The target was ribonuclease Z from Flavobacteriia, possibly a single domain of it: MIIEKTDIATVIRNEKLSILDFFSNFSKNYAKFKNENLILDFSKSKGVDKENILLFLPIVKQHKNNGRSIVIILNEIEADNFPDEIIVVPTLVEGIDIIEMENIERDLGF

The starting binder was a nanobody, numbered sequentially along its chain: QVQLVESGGGLVQAGGSLRLSCAASGRISSSYVRAWFRQAPGKEREFVAAVTRLGRTKYADSVKGRFTISRDNAKNTVFLQMNSLKPEDTAVYYCAAFEYRLPGGTLESIEYWGQGTQVTVSS

Co-folded model of the target and the binder:
Amino acid sequence: MIIEKTDIATVIRNEKLSILDFFSNFSKNYAKFKNENLILDFSKSKGVDKENILLFLPIVKQHKNNGRSIVIILNEIEADNFPDEIIVVPTLVEGIDIIEMENIERDLGF
Amino acid sequence: QVQLVESGGGLVQAGGSLRLSCAASGRISSSYVRAWFRQAPGKEREFVAAVTRLGRTKYADSVKGRFTISRDNAKNTVFLQMNSLKPEDTAVYYCAAFEYRLPGGTLESIEYWGQGTQVTVSS
């Protein structure tokens, strides 16, 4: 896992792991990230399918319940048919844009 | 130095429309969120609408479906199209610009405000 901290979010990238191995590592380390906005960048990941992304649903629900954003970057998968809690966008720029709006909503009390 | 200048306010009958503009007279990064707030007499300044660089929008519930925010990044200008106006929309309308989030979660932390334009909706 490659970790980059920015002003708006912590970006966690997968380059070489299977999604299952990434999920295992992320889950073990989740306590480090639970109070941050997160971007899980799978744009360089291979063999990613809907079932792989659904593995994250419990952590996504927990993270949103903590009042923080979590967004997944996938460049080749349409976001339809995911549960509403899972936000998938094709690019990092779109992910940042979503988190920017969610920060504004939180700051305004929505 | 950066200044935001609102225009397009005025007096209109209920059910009418107005289009507000907010131009920047200096350099504001295109990555800034652009927003509209309003303040009626005796009330606190309240959020109306915001738009991100990529065009993602948020509206207060009281204006949703009637107001449309848009931006022209090349001209560094943001607009508010106000349709189906009601007397309760009467207020001074302010444009604002800020990065990523409202620092400290308060309106006092907004980096740039315009001076305001009056909108008055008569019944």

All structures and binding outcomes described here were computed, and none was measured.

The first mutant was Arg53→Gly + Arg56→Glu, both in CDR2. Arg53 had only grazed the target's Val93 and Asp97, while Arg56 had formed a salt bridge with Asp97 and rested against Ile98. The mutant scored below the starting design, which remained the incumbent. No reliable binding position emerged, although a glutamate facing Asp97 would be expected to turn attraction into repulsion.

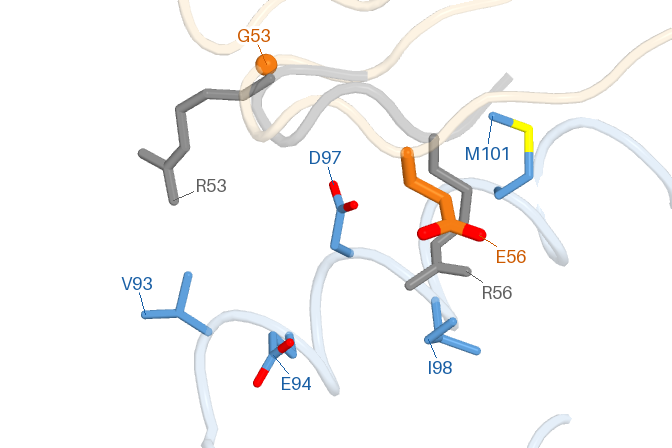
Arg53→Gly + Arg56→Glu near target Val93, Asp97 and Ile98, with old side chains gray, new ones orange and target residues blue. The close-ups each come from a single predicted structure, whose polar contacts are dashed; the text goes by what most predictions agree on, which may be fewer bonds.

Thr52→Ile + Arg53→Ser + Tyr100→Gly altered CDR2 and CDR3 together. Besides marginal Arg53, it replaced a threonine that hydrogen-bonded to target Asp97 and touched Met101, and a tyrosine that lay against target Ile8. Predicted binding was reduced, and the complex could not be modelled with confidence. Losing either the threonine hydroxyl or the aromatic ring could have been responsible.

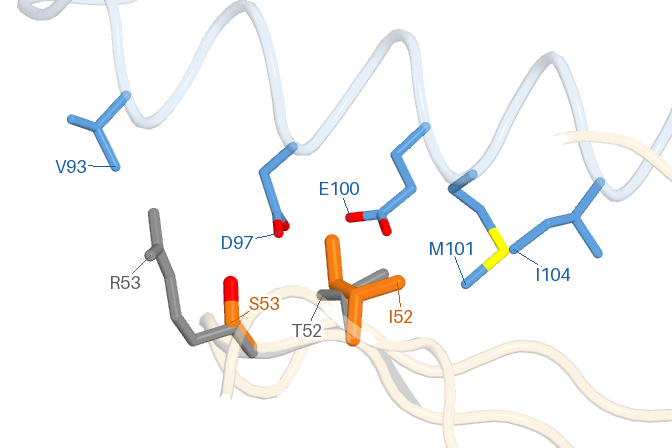
Thr52→Ile and Arg53→Ser, laid onto the incumbent's pose, near target Val93, Asp97 and Met101.

In Lys58→Arg + Gly105→Ser, the CDR2 lysine had paired with the target's Glu105 and lain across Met101 and Phe110, and the CDR3 glycine had just reached target Asp107. Predicted binding was essentially unchanged, and the incumbent stayed. The mutant's placement was too uncertain to interpret, though arginine preserved the positive charge.

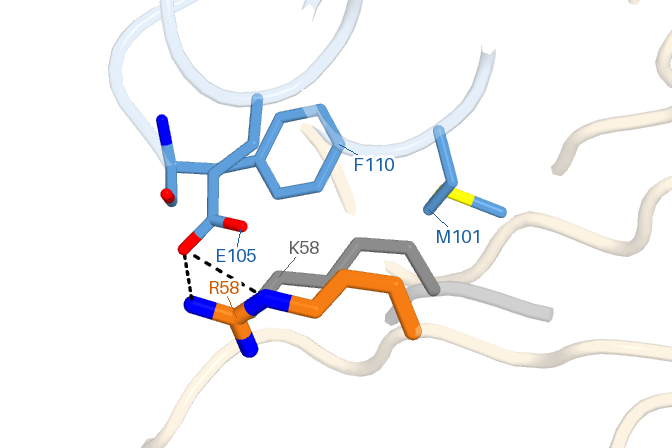
Lys58→Arg beside target Met101, Glu105 and Phe110.

Arg101→Lys replaced a CDR3 residue that touched target Asn103 and bridged to Asp107, but also lay near the like charge of Arg68. The mutant scored level with the incumbent and was not kept. The lysine made no persistent target contact, suggesting that the arginine's interactions had offered little net benefit.

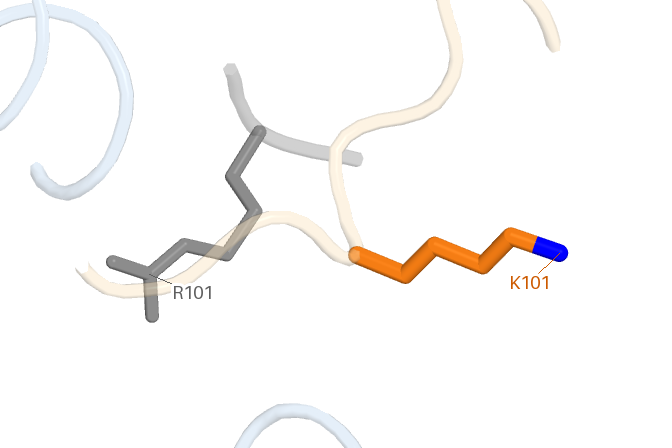
Arg101→Lys, with the incumbent laid onto the mutant's pose and no target residue near enough to draw.

Leu54→Lys changed the CDR2 residue that nestled against Val93, Glu94 and Asp97 on a target helix. This replacement reduced predicted binding and left no dependable model of the complex. Despite the nearby acids, the site probably suited a branched, nonpolar side chain better than a flexible, charged one.

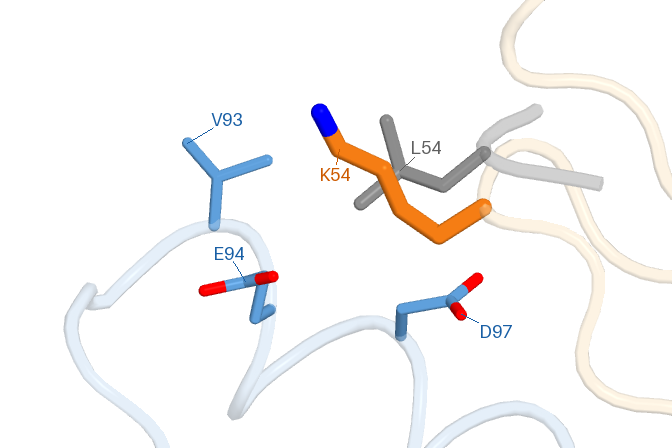
Leu54→Lys beside target Val93, Glu94 and Asp97.

Lys58→Arg + Gly105→Thr again replaced the lysine spanning target Met101, Glu105 and Phe110, and the glycine at the edge of Asp107. The mutant scored far above the incumbent and took its place. Arg58 retained the salt bridge and the contacts with Met101 and Phe110, while the binder's Thr105 made a backbone hydrogen bond to target Asp107 and packed against Leu108. The binder's Ala50 and Leu102 also reached target Met101 and Asp7, respectively, though its Val33 left Ile104. Since the serine version had brought no gain, threonine's extra methyl group probably mattered, by covering nonpolar surface or steadying the loop. Whether Arg58 was also needed remained untested.

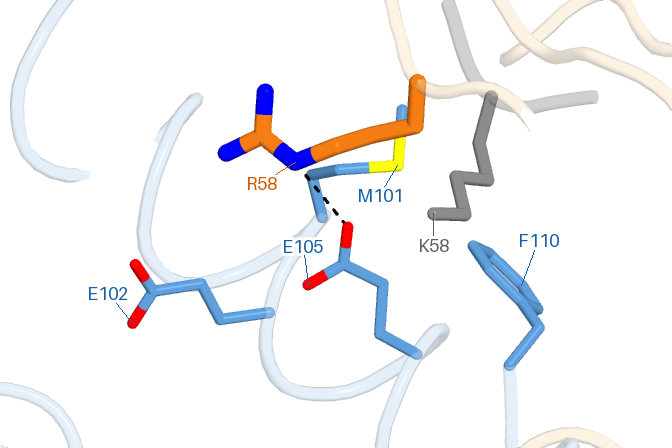
Lys58→Arg among target Met101, Glu102, Glu105 and Phe110.

Thr57→Ser + Pro103→Gly + Ile110→Val changed a CDR2 residue and two CDR3 residues, none in steady contact with the target. Predicted binding improved, and this mutant became the incumbent. The new residues also stayed clear of the target, but the binder's Tyr100 gained a hydrogen bond to target Asn103, and its Thr105 reached target Ile104. Exchanging rigid proline for glycine may have let CDR3 settle closer, although no replacement could be credited individually.

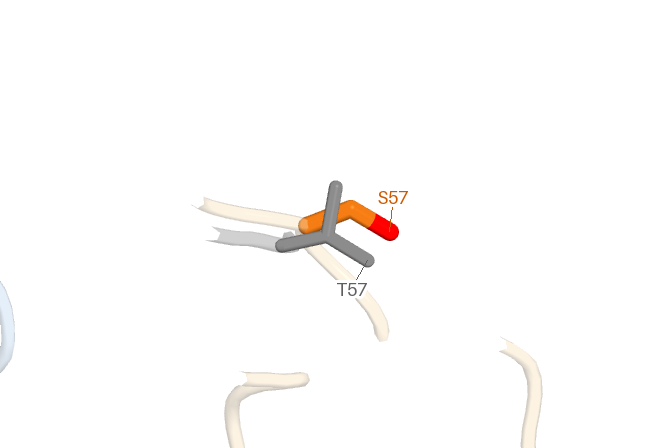
Thr57→Ser, with no target residue near enough to draw.

Arg53→Tyr + Gly104→Ile came next. In the incumbent, Arg53 formed a salt bridge with the target's Glu100, and Gly104 in CDR3 brushed Asp107. The mutant scored far below the incumbent. Neither new side chain made more than a glancing contact, and the binder shifted, gaining some packing elsewhere but losing the Tyr100 contact with target Ile8 and an Arg56 salt bridge to target Glu94. Removal of the charge or of the glycine's flexibility could have contributed.

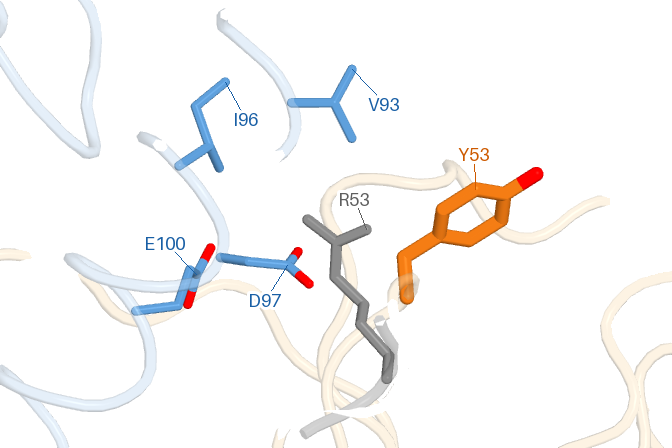
Arg53→Tyr near target Val93, Ile96, Asp97 and Glu100.

Tyr100→Trp enlarged the CDR3 ring, which by then lay against the target's Ile8, Glu100, Asn103 and Ile104 and hydrogen-bonded to Asn103. Predicted binding was improved, and the replacement was carried forward. Tryptophan kept that packing and extended it to Asp7, exchanging the Asn103 hydrogen bond for one to Asp107 and a backbone hydrogen bond to Glu100. Elsewhere, the binder's Val33 met target Glu100 and Ile104, Arg56 switched from Glu94 to Asp97, and Arg53 lost its salt bridge. The broader indole ring, which also carries a hydrogen-bond donor, probably fitted the mixed surface between the target's loop and helix better.

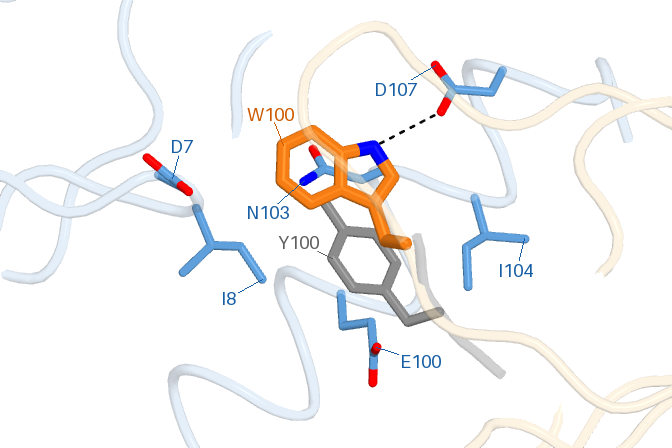
Tyr100→Trp among target Asp7, Ile8, Glu100, Asn103, Ile104 and Asp107.

Of the residues changed in Ile28→Thr + Glu99→Arg + Glu111→Asp, only Glu99 in CDR3 had approached the target, skimming its Glu100. Predicted binding fell sharply, and no trustworthy arrangement was found. The earlier contacts did not explain this, since a positive charge near an acid might have seemed favorable.

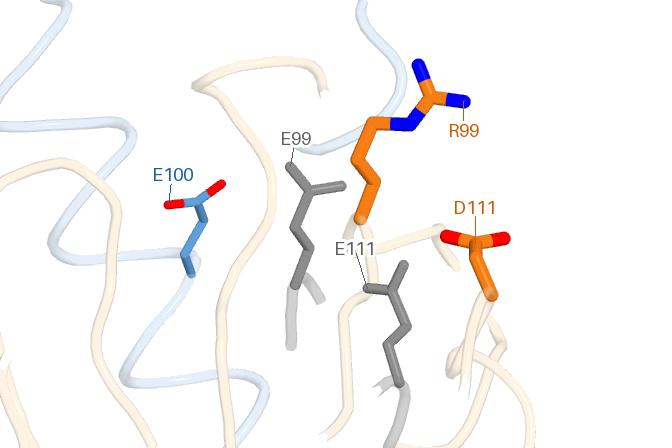
Glu99→Arg and Glu111→Asp, shown with target Glu100.

Ser29→Phe + Arg53→Leu + Phe98→Pro involved every CDR. Ser29 had no lasting target contact, Arg53 now only grazed target Asp97, and Phe98 rested on target Ile104. The mutant scored below the incumbent. Phe29 and Pro98 made no steady contact, and the binder moved. Leu53 gained a backbone hydrogen bond to Asp97, but the binder's Phe37, Ala50 and Trp100 lost target Leu108, Met101 and Asp7, respectively. Uncovering Ile104 was one plausible cost among several.

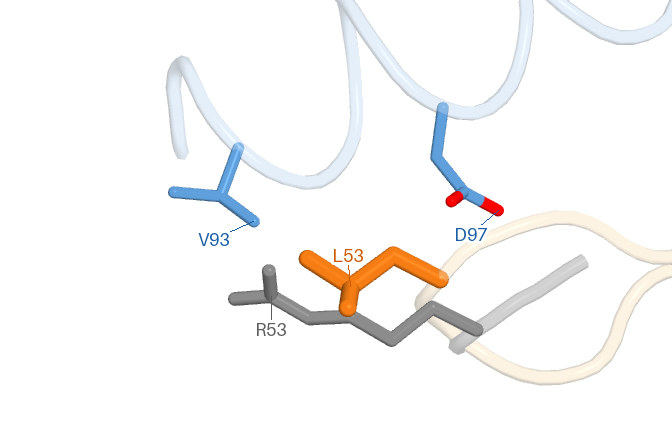
Arg53→Leu beside target Val93 and Asp97.

Ser29→Phe + Leu102→Glu combined the same CDR1 replacement with a change to a CDR3 leucine that lightly touched target Asp7. Predicted binding was reduced. The glutamate formed a salt bridge with target Arg68, and Phe29 again stayed off the target, while the same Phe37, Ala50 and Trp100 contacts disappeared. The new charge pair apparently did not compensate for the altered packing.

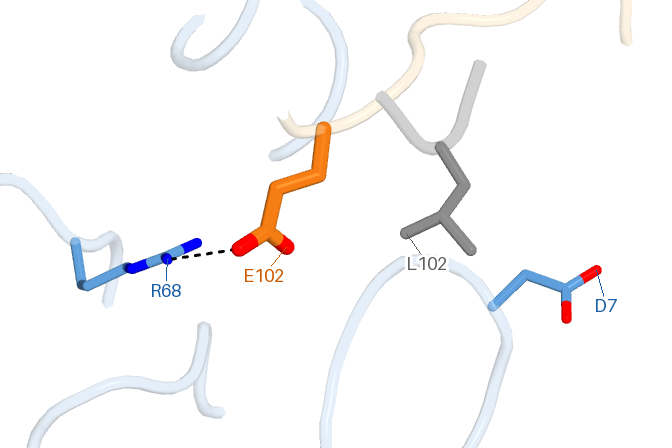
Leu102→Glu with target Asp7 and Arg68.

Leu102→Glu was then tried alone, again replacing the leucine at the fringe of target Asp7. Predicted binding held steady, and the incumbent was retained. This time the glutamate sat near the like charge of Asp7, at no evident cost. The position thus seemed tolerant, pointing to Ser29→Phe as the likelier cause of the preceding decline, perhaps through the shape of CDR1.

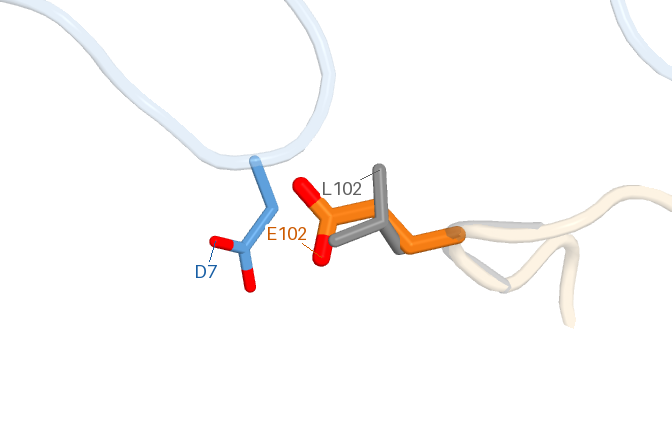
Leu102→Glu beside target Asp7.

Arg34→Met changed a CDR1 residue that had no regular contact with the target. The mutant scored below the incumbent. Methionine made no such contact either, but the binder's Trp100 lost both its packing against target Asp7 and its backbone hydrogen bond to Glu100. Arg34 may therefore have helped position CDR3 from within the nanobody.

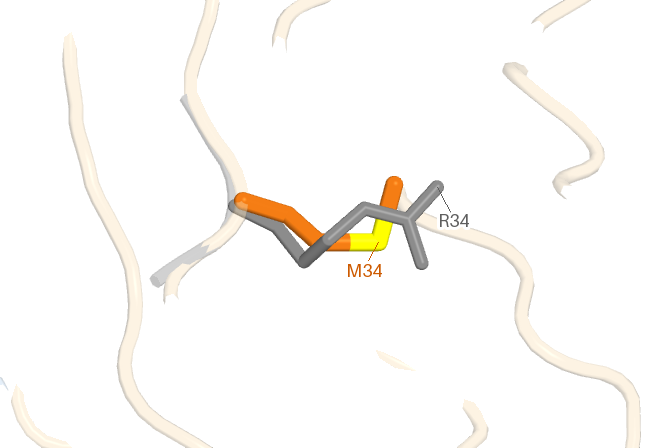
Arg34→Met, with the incumbent laid onto the mutant's pose and no target residue near enough to draw.

Leu54→Pro + Arg56→Leu + Thr105→Glu replaced the leucine against target Val93, Glu94 and Asp97, the arginine at Asp97 and Ile98, and the threonine at Asp107 and Leu108. Predicted binding was greatly reduced, and the binder could not be placed reliably. Proline may have distorted CDR2, leucine could not form the salt bridge, and glutamate would have brought negative charge toward Asp107. These effects could not be separated.

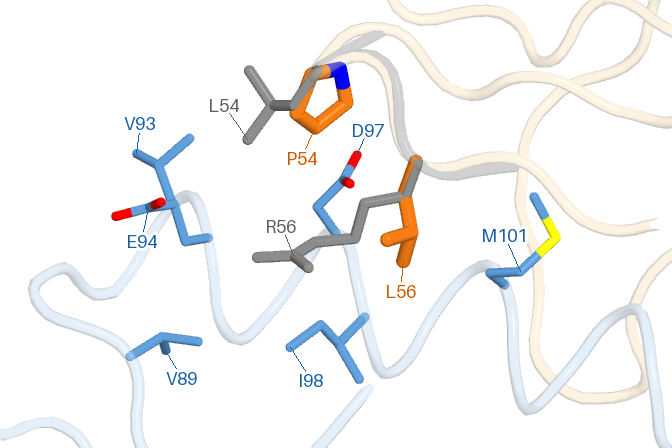
Leu54→Pro and Arg56→Leu, laid onto the incumbent's pose, near target Val93, Glu94, Asp97 and Ile98.

Arg34→Met + Arg53→Leu removed one arginine that stood apart from the target and another at the margin of its Asp97. The mutant scored far below the incumbent. Met34 remained out of contact and Leu53 only skimmed Val93 and Asp97. Some contacts formed elsewhere, but the binder's Phe37, Ala50 and Trp100 again lost target Leu108, Met101 and Asp7. The decline exceeded that of Arg34→Met alone, suggesting that Arg53 contributed, perhaps through longer-range attraction to the acidic helix.

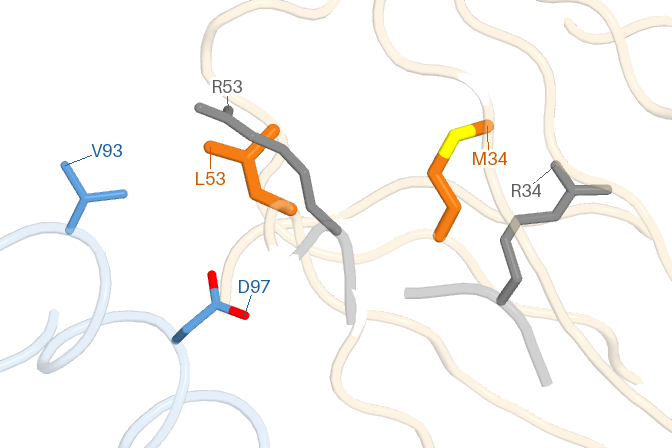
Arg34→Met and Arg53→Leu, shown with target Val93 and Asp97.

Thr52→Glu + Arg56→Ser altered the CDR2 residues that held target Asp97 by a hydrogen bond and a salt bridge, and that also touched Met101 and Ile98. Predicted binding dropped steeply, with no credible model of the complex. Asp97 would have lost both partners and acquired a negatively charged neighbor, a likely reason for the decline.

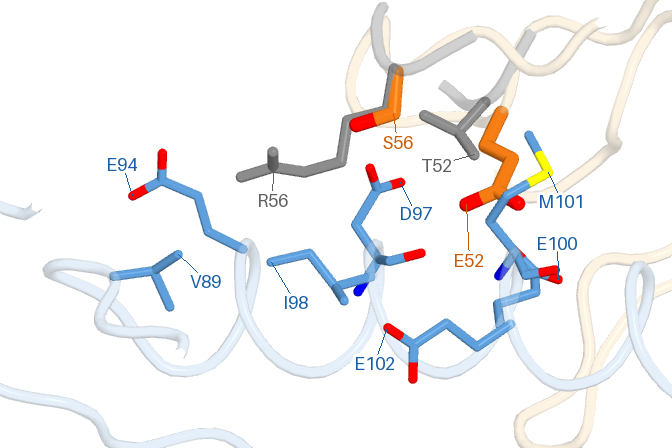
Thr52→Glu and Arg56→Ser, laid onto the incumbent's pose, near target Asp97, Ile98 and Met101.

Arg53→Leu + Trp100→Leu replaced the arginine bordering target Asp97 and the tryptophan that stretched from target Asp7 and Ile8 across to the helix. The mutant scored far below the incumbent, and its position on the target was unresolved. Leucine could supply neither the indole's broad face nor its hydrogen-bond donor, though the loss of Arg53 may have shared the blame.

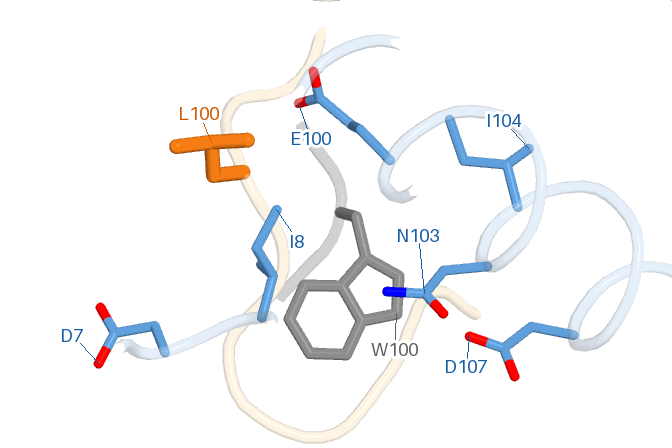
Trp100→Leu among target Asp7, Ile8, Glu100, Asn103, Ile104 and Asp107.

The best design overall carried Thr57→Ser + Lys58→Arg + Tyr100→Trp + Pro103→Gly + Gly105→Thr + Ile110→Val. It scored far above the starting nanobody, with a moderately confident predicted interface.

Its sequence was: QVQLVESGGGLVQAGGSLRLSCAASGRISSSYVRAWFRQAPGKEREFVAAVTRLGRSRYADSVKGRFTISRDNAKNTVFLQMNSLKPEDTAVYYCAAFEWRLGGTTLESVEYWGQGTQVTVSS

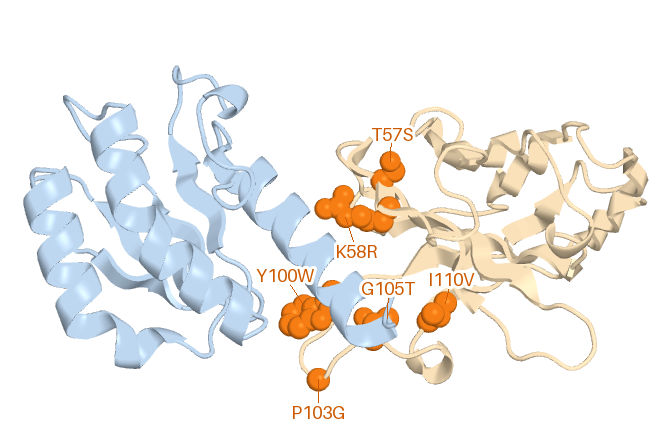
The whole final complex, with the target pale blue, the binder pale orange and side chains differing from the start as orange spheres.

The predictions favored a binder that covered the nonpolar residues of the target's helical face while offering positive charges and hydrogen-bond donors to its acids. In CDR2, this meant a small hydroxyl side chain at 52 and arginine at 56 for target Asp97, leucine at 54 against Val93, and a long basic residue at 58 to pair with Glu105 and cover Met101 and Phe110. In CDR3, the predictions preferred a large aromatic residue at 100, tryptophan over tyrosine, between target Ile8 and the helix, and threonine over serine at 105, beside Asp107 and Leu108. The binder's Val33 and Phe98 covered target Ile104, Ala50 met Met101, and the framework's Phe37 and Phe47 covered Leu108 and Phe110.

Binder positions 101 and 102 tolerated the replacements tried. The predictions disfavored lysine at 54, methionine at 34 and probably phenylalanine at 29, the latter two despite lying off the interface. On the evidence of combined mutants only, they also argued against removing Arg53, shrinking the side chain at 100, or placing acidic residues opposite the target's Asp97 and Asp107.